Substitutions in a nanobody designed against a BlaI/MecI/CopY family regulator

The target was a BlaI/MecI/CopY family transcriptional regulator from Parvularcula.

Target sequence: MQSDPSETELRLLKVLWPEGRLSAREIHDAAAVDTGWSFSTTRKTLERMEAKGLIAAEPLHGIKTFVPLRSKLDVVGGLVTRFARNVLDLDGPLPAAAFTGSRLLDEGEAEELEQLLRDLSEGEGDA

Starting nanobody, numbered sequentially and not by an antibody scheme: DVQLVESGGGLVQPGGSLRLSCAASESTIRFFSIAWYRQGPGEQRELVAVITTTGYTKYADSVKGRFTISRDNAKNMVYLLMSNLRPEDTAVYYCNRLNAEPWGQGTQVTVSS

Here is the predicted structure of the unmutated complex.
């Protein structure tokens, strides 16, 4: 069973997804305004994310860098599905219109997310 | 729910090659990182290779340089090309979304010495 990111882990993923690869310092500098964390805290969070399979560490030109191992729609799809079921008591997938105005999801991504949510919802029905 | 089916296993001599296939029934596979795992007799299942949606790959040290993971989203397929096979590569091979359950039936690879 895949682990969901915590809120702070998700903040770091949002920094990584557009860039694809960043060093720990680059991630920290981009996220520090929102987190208020020390660099040490960011590094410890990255270690937990690596252990959870959210990111991988890879050396590039002698510098440790991180890449996301899960796509934005994979992560968001799982979170939305569990929220709809566990918080809203909805058995069906949320439609693309529910994501109107998102700064994370463009219109095309919202449509793709709707399809993914249907597929994830069907799997839950079989359990 | 994304269903994945492994195929392409078989009996091969040491030094030989096989290509395993991981077929998805749905186009939503393009949203997921896909990994190959293997489990040898009496062993725990281990991660062999991973490929992300952007094409980044990572390999277990034991197979690095010998195995290649690739994906074809238009065909809903992920492949593991295994070269220079050794008896210790003998295992049931599984594909799945990275760190996901449940597991499929897998495909047996046997490298005879």
């Amino acid at each position: 069973m895949q682990s969901d990111p915590s809120e702070t882990e998700l903040r770091l993923l949002k920094v990584l997804w557009p860039e694809g690869r960043l060093s720990a310092r680059e991630i920290h500098d981009a996220a520090a305004v929102d987190t208020g964390w020390s660099f040490s805290t960011t590094r410890k969070t990255l270690e937990r994310m690596e252990a959870k399979g959210l990111i991988a560490a890879e050396p590039l030109h002698g510098i440790k860098t991180f890449v996301p191992l899960r796509s934005k729609l994979d992560v968001v799809g799982g979170l939305v599905t569990r929220f709809a079921r566990n918080v809203l008591d909805l058995d069906g997938p949320l439609p693309a219109a529910a994501f109107t105005g998102s700064r994370l999801l463009d219109e095309g991504e919202a449509e793709e997310l709707e399809q993914l949510l249907r597929d994830l919802s069907e799997g839950e029905g079989d359990a | 729910d994304v269903q994945l089916v492994e195929s392409g296993g078989g009996l091969v001599q040491p030094g030989g090659s096989l290509r395993l296939s991981c077929a998805a029934s749905e186009s939503t596979i393009r949203f997921f990182s896909i990994a190959w795992y293997r489990q040898g007799p009496g062993e725990q299942r281990e991660l062999v290779a991973v490929i992300t949606t952007t094409g980044y790959t990572k390999y277990a040290d034991s197979v690095k340089g010998r195995f290649t993971i690739s994906r074809d989203n238009a065909k809903n397929m992920v492949y593991l090309l295994m070269s220079n096979l050794r008896p210790e590569d003998t295992a049931v091979y599984y594909c799945n979304r990275l760190n996901a359950e449940p597991w499929g039936q897998g495909t047996q690879v046997t490298v005879s010495s």

All structures and effects on binding described here were computed, and none was tested by experiment.

Round 1 introduced F31H in CDR1, and the predicted effect was negative. Nanobody F31 had rested against target L73, E112 and L116, with a backbone hydrogen bond to target S71. Histidine kept all of these except L73, so the smaller, more polar ring may have covered this partly hydrophobic patch less well.

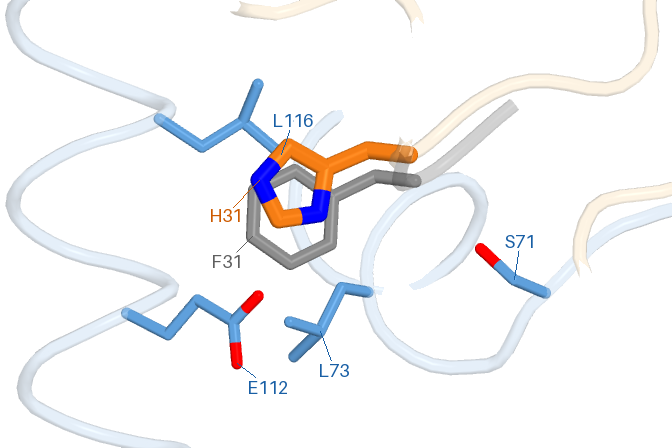
F31H beside target S71, L73, E112 and L116, with the old side chain in gray, the new one in orange and target residues in blue. Each close-up shows one of several predicted models, with close polar atoms joined by dashes; the description keeps to bonds found in a majority of the models.

In round 2, R30E+N99L ranked far lower than the starting sequence. Nanobody R30 had grazed target E112, and N99 had shared a backbone hydrogen bond with target Q2. The variant could not be placed reliably, leaving repulsion between the new glutamate and target E112 as only a possible cause.

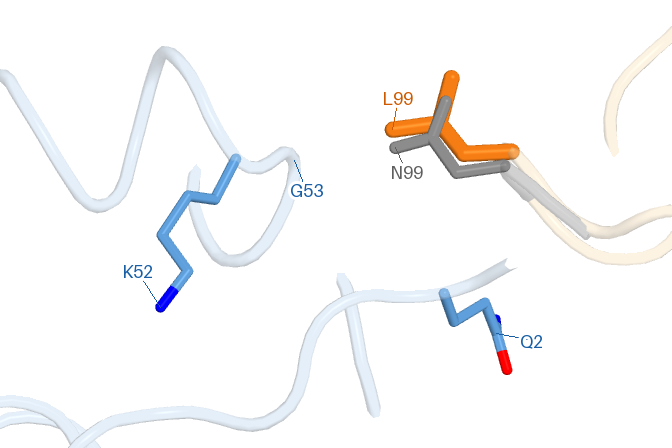
N99L laid onto the earlier design's pose, near target Q2, K52 and G53.

Round 3 tested F31H+L98Y, which was predicted to be beneficial and became the parent sequence. In CDR3, tyrosine preserved the leucine's contacts with target Q2 and L69 and added a hydrogen bond to the backbone of target G53. Nanobody H31 again had fewer partners than phenylalanine, this time lacking target L116. Since F31H alone had been unfavorable, the gain pointed to L98Y, probably because tyrosine offers both a packing surface and a hydroxyl group.

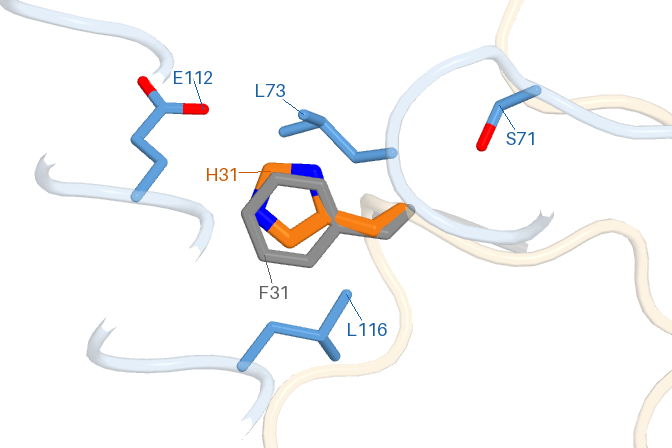
F31H with target S71, L73, E112 and L116.

Round 4 made N99L alone, and it ranked higher and was carried forward. Both side chains only brushed the target around Q2 and K52, so local contacts did not explain the gain. Elsewhere, nanobody F32 picked up target L120 and nanobody Y98 picked up target R70, suggesting better seating. The result also cast suspicion on R30E in round 2, although the background differed.

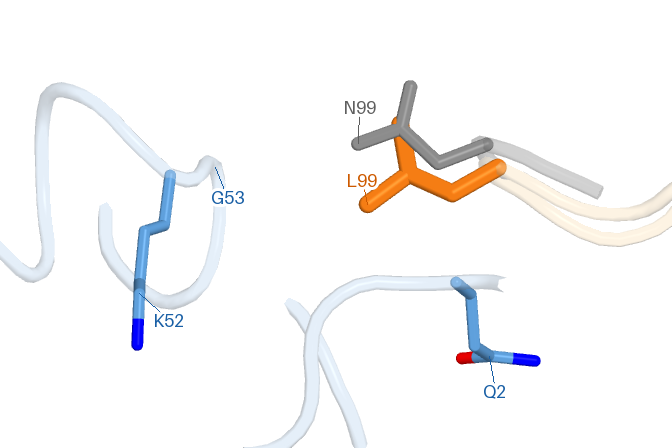
N99L with target Q2, K52 and G53.

Round 5 combined F32Y+T53N+Y56I+R97I and was computed to be strongly unfavorable. In CDR2, Y56 had spread across target A56, E58, V67 and L69, whereas isoleucine reached only V67. Nanobody Y32 lost target L120, and nanobody R30 and H31 lost their polar bonds to target E112. The contacts of positions 53 and 97 changed little. Reduced packing was a plausible cause, but no single substitution could be blamed.

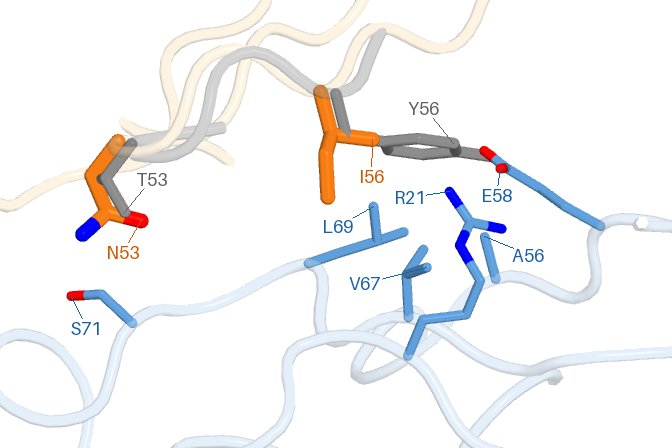
Y56I and T53N among target R21, A56, E58, V67, L69 and S71.

F32W+Y56W, in round 6, was predicted to destabilize the complex greatly. Both original rings had been well engaged, with nanobody F32 lying against target D74, L116 and L120. No dependable binding mode emerged for the variant. Tryptophan may have been too bulky at one or both sites.

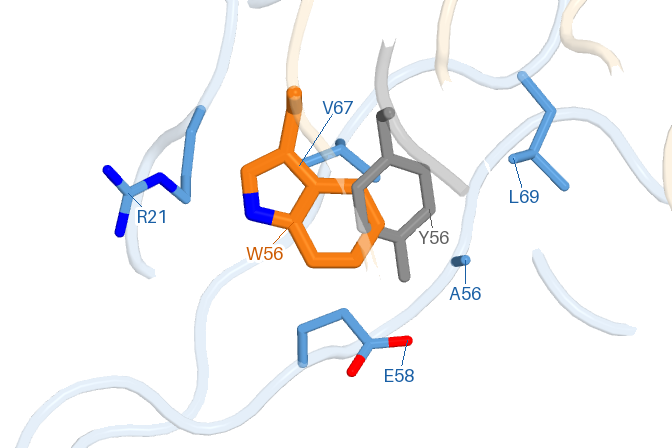
Y56W with target R21, A56, E58, V67 and L69.

Round 7 tried Y56E alone, with a large negative predicted effect. Glutamate formed a salt bridge with target R21, but it also sat near the like charge of target E58 and retained only V67 of the tyrosine's packing partners. Nanobody F32 lost target L120 as well. The new ion pair apparently could not make up for repulsion and the loss of a broad, flat ring.

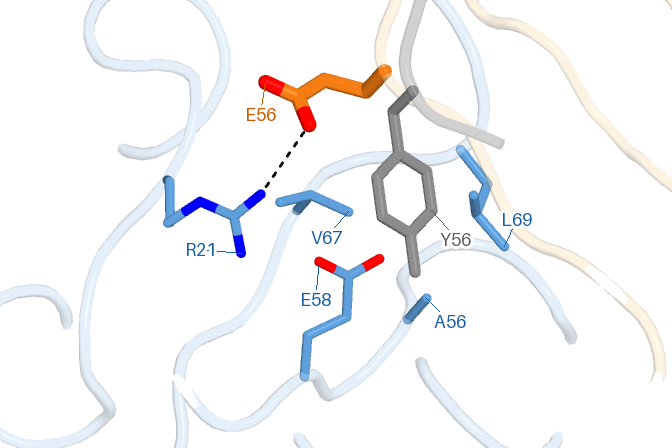
Y56E beside target R21, A56, E58, V67 and L69.

In round 8, R30Y+F32E was predicted to be highly deleterious. In the parent sequence, R30 formed a salt bridge with target E112, and F32 lay against an aspartate and two leucines of the target. Glutamate would be expected to suit that acidic and hydrophobic site poorly, but the variant's placement was too uncertain to confirm this.

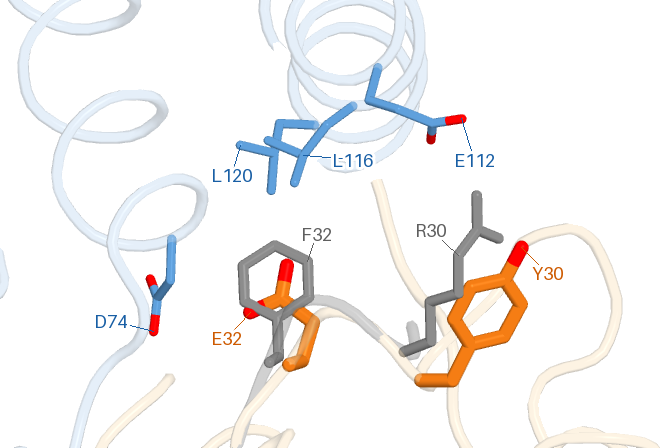
F32E and R30Y laid onto the earlier design's pose, with target D74, E112, L116 and L120.

Round 9 brought T53I+Y98D, which ranked far lower. Nanobody T53 had touched target S71, while Y98 had bonded to target G53 and leaned on target L69 and R70. A short, charged aspartate would be unlikely to do the same job, though there was no trustworthy model of the new contacts.

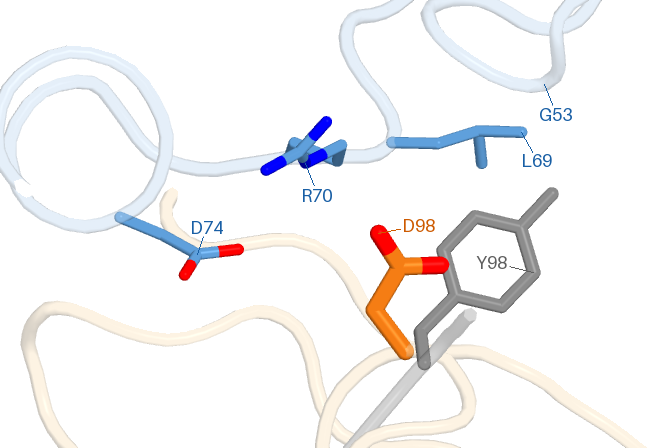
Y98D near target G53, L69, R70 and D74.

A100G, in round 10, was predicted to be neutral and was not kept. Neither residue made a lasting contact with the target. The salt bridge from nanobody R30 to target E112 disappeared without evident cost, suggesting that it was not essential by itself.

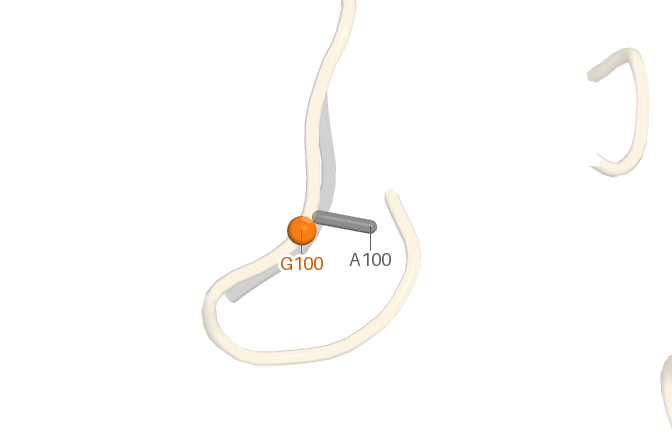
A100G, with no target residue close enough to be drawn.

For round 11, T28Y+R30K+H31K+Y56N was computed to be very unfavorable. The three replaced CDR1 residues had made polar bonds to target E112 or D119, and the variant found no convincing position on the target. Removing the nanobody's Y56 ring may have contributed, as round 7 suggested, but the effects could not be separated.

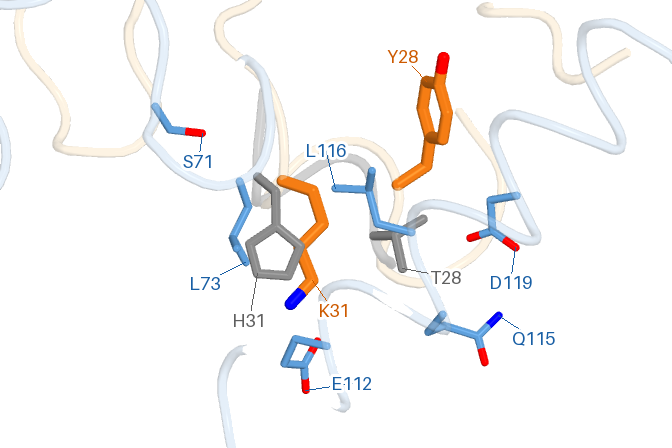
H31K and T28Y laid onto the earlier design's pose, with target S71, L73, E112, Q115, L116 and D119.

Round 12 paired Y98F+E101L, and the predicted effect was strongly negative. Nanobody E101 had no consistent partner on the target, while phenylalanine lacks the hydroxyl that presumably linked Y98 to target G53. That made the hydroxyl a reasonable suspect, although the modeled complex was unreliable and E101L could have disturbed CDR3.

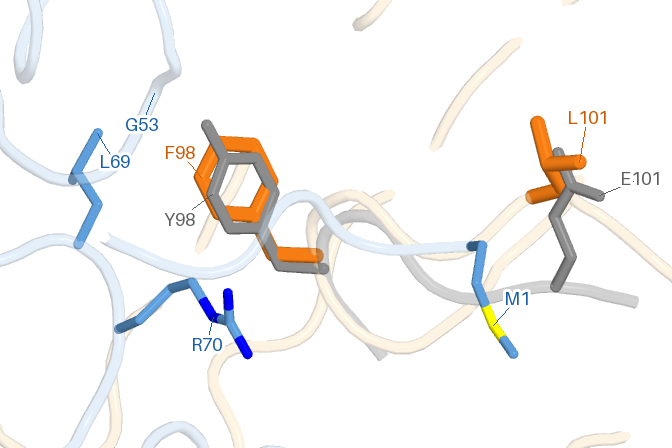
Y98F and E101L with target M1, G53, L69 and R70.

In round 13, S27R+T28I+G55D+T57E was predicted to stabilize the complex, and all four substitutions entered the parent sequence. Where nanobody S27 had made no stable contact, arginine formed salt bridges with target E112 and D119 and lay along target Q115 and L116. Its long chain and positive tip seemed well matched to this acidic helix face. Nanobody I28 gave up the threonine's hydrogen bond to target D119, and nanobody D55 and E57 stayed clear of the target. S27R was thus the likeliest contributor, but it was not tested alone.

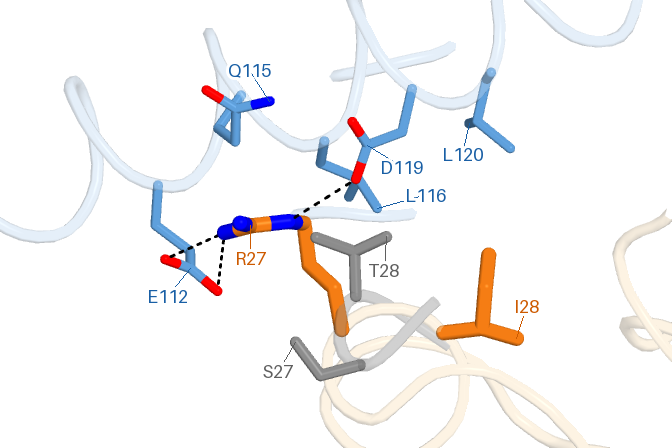
S27R and T28I beside target E112, Q115, L116, D119 and L120.

Round 14 applied I28V+F32W+Y56H+A100M, which ranked far below the parent sequence. The nanobody shifted on the target. Its W32 hydrogen-bonded to target D74 but left target L116 and L120, and its H56 touched only target R21 and V67. Nanobody R27 also lost most of its partners, while positions 28 and 100 remained marginal. As in round 7, a new polar bond seemed a poor exchange for lost packing.

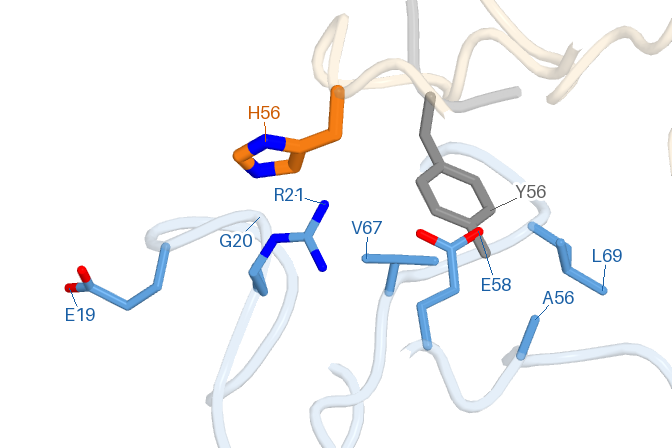
Y56H with target residues including R21, A56, E58, V67 and L69.

Y98N, in round 15, was predicted to be severely deleterious. Asparagine lost the hydrogen bond to target G53 and the packing against target G53 and R70, and it scarcely reached target L69. This single substitution suggested that polarity was not enough here without the length and surface of tyrosine.

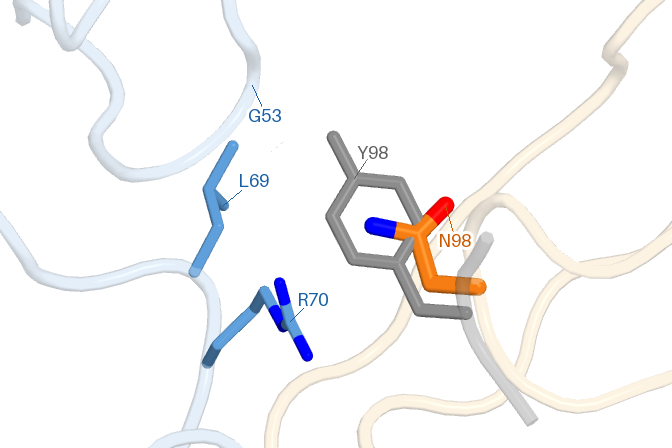
Y98N with target G53, L69 and R70.

Round 16 tested A100N, which ranked about level with the parent sequence and was not adopted. A glancing contact with target Q2 gave way to one with target D74. Together with round 10, this suggested that nanobody position 100 contributed little.

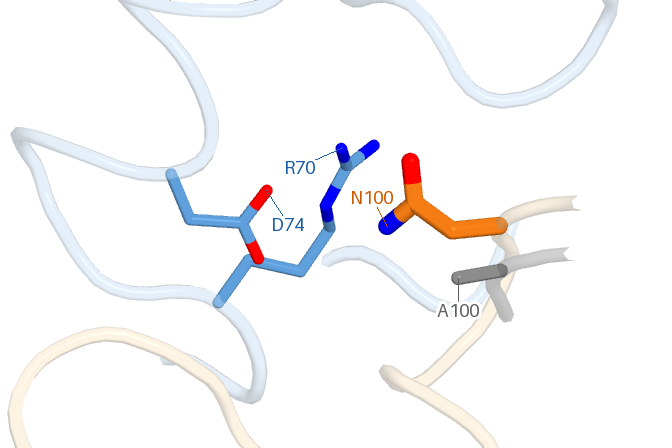
A100N near target R70 and D74.

The best design overall came from round 13 and carried S27R+T28I+F31H+G55D+T57E+L98Y+N99L. It ranked far higher than the start, and its interface was modeled with confidence.

Final sequence: DVQLVESGGGLVQPGGSLRLSCAASERIIRHFSIAWYRQGPGEQRELVAVITTTDYEKYADSVKGRFTISRDNAKNMVYLLMSNLRPEDTAVYYCNRYLAEPWGQGTQVTVSS

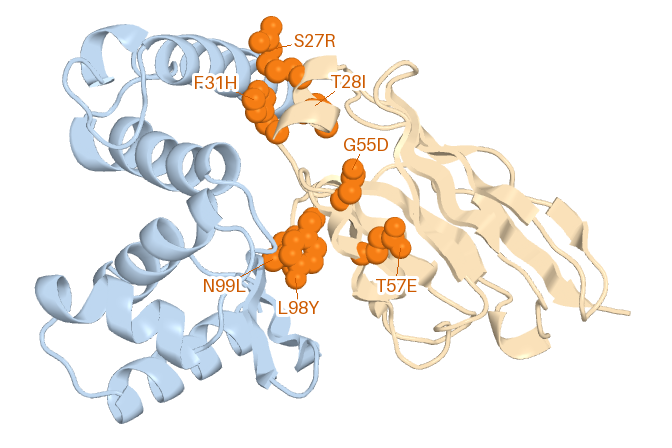
The whole final complex, with the target in pale blue, the nanobody in pale orange and side chains that differ from the start as orange spheres.

Against this target, the predictions favored two nanobody tyrosines, each supported by a single substitution: Y56 across target A56, E58, V67 and L69, and Y98 against target L69 and R70 with a hydrogen bond to the G53 backbone. In CDR1, they favored arginines at 27 and 30 facing the helix that bears target E112 and D119, and phenylalanine at 32 against target L116 and L120, although that evidence came from combined substitutions. Nanobody H31 contacted target S71, L73, E112 and L116 but was never shown to improve on phenylalanine. Leucine was preferred to asparagine at nanobody position 99, and position 100 tolerated glycine or asparagine.

The predictions disfavored short polar or charged replacements for either tyrosine, as well as combinations that put an acidic residue at nanobody position 30 or 32 or enlarged the rings at 32 and 56. Overall, they favored designs that added polar bonds while keeping the packing of nanobody positions 32, 56 and 98 intact.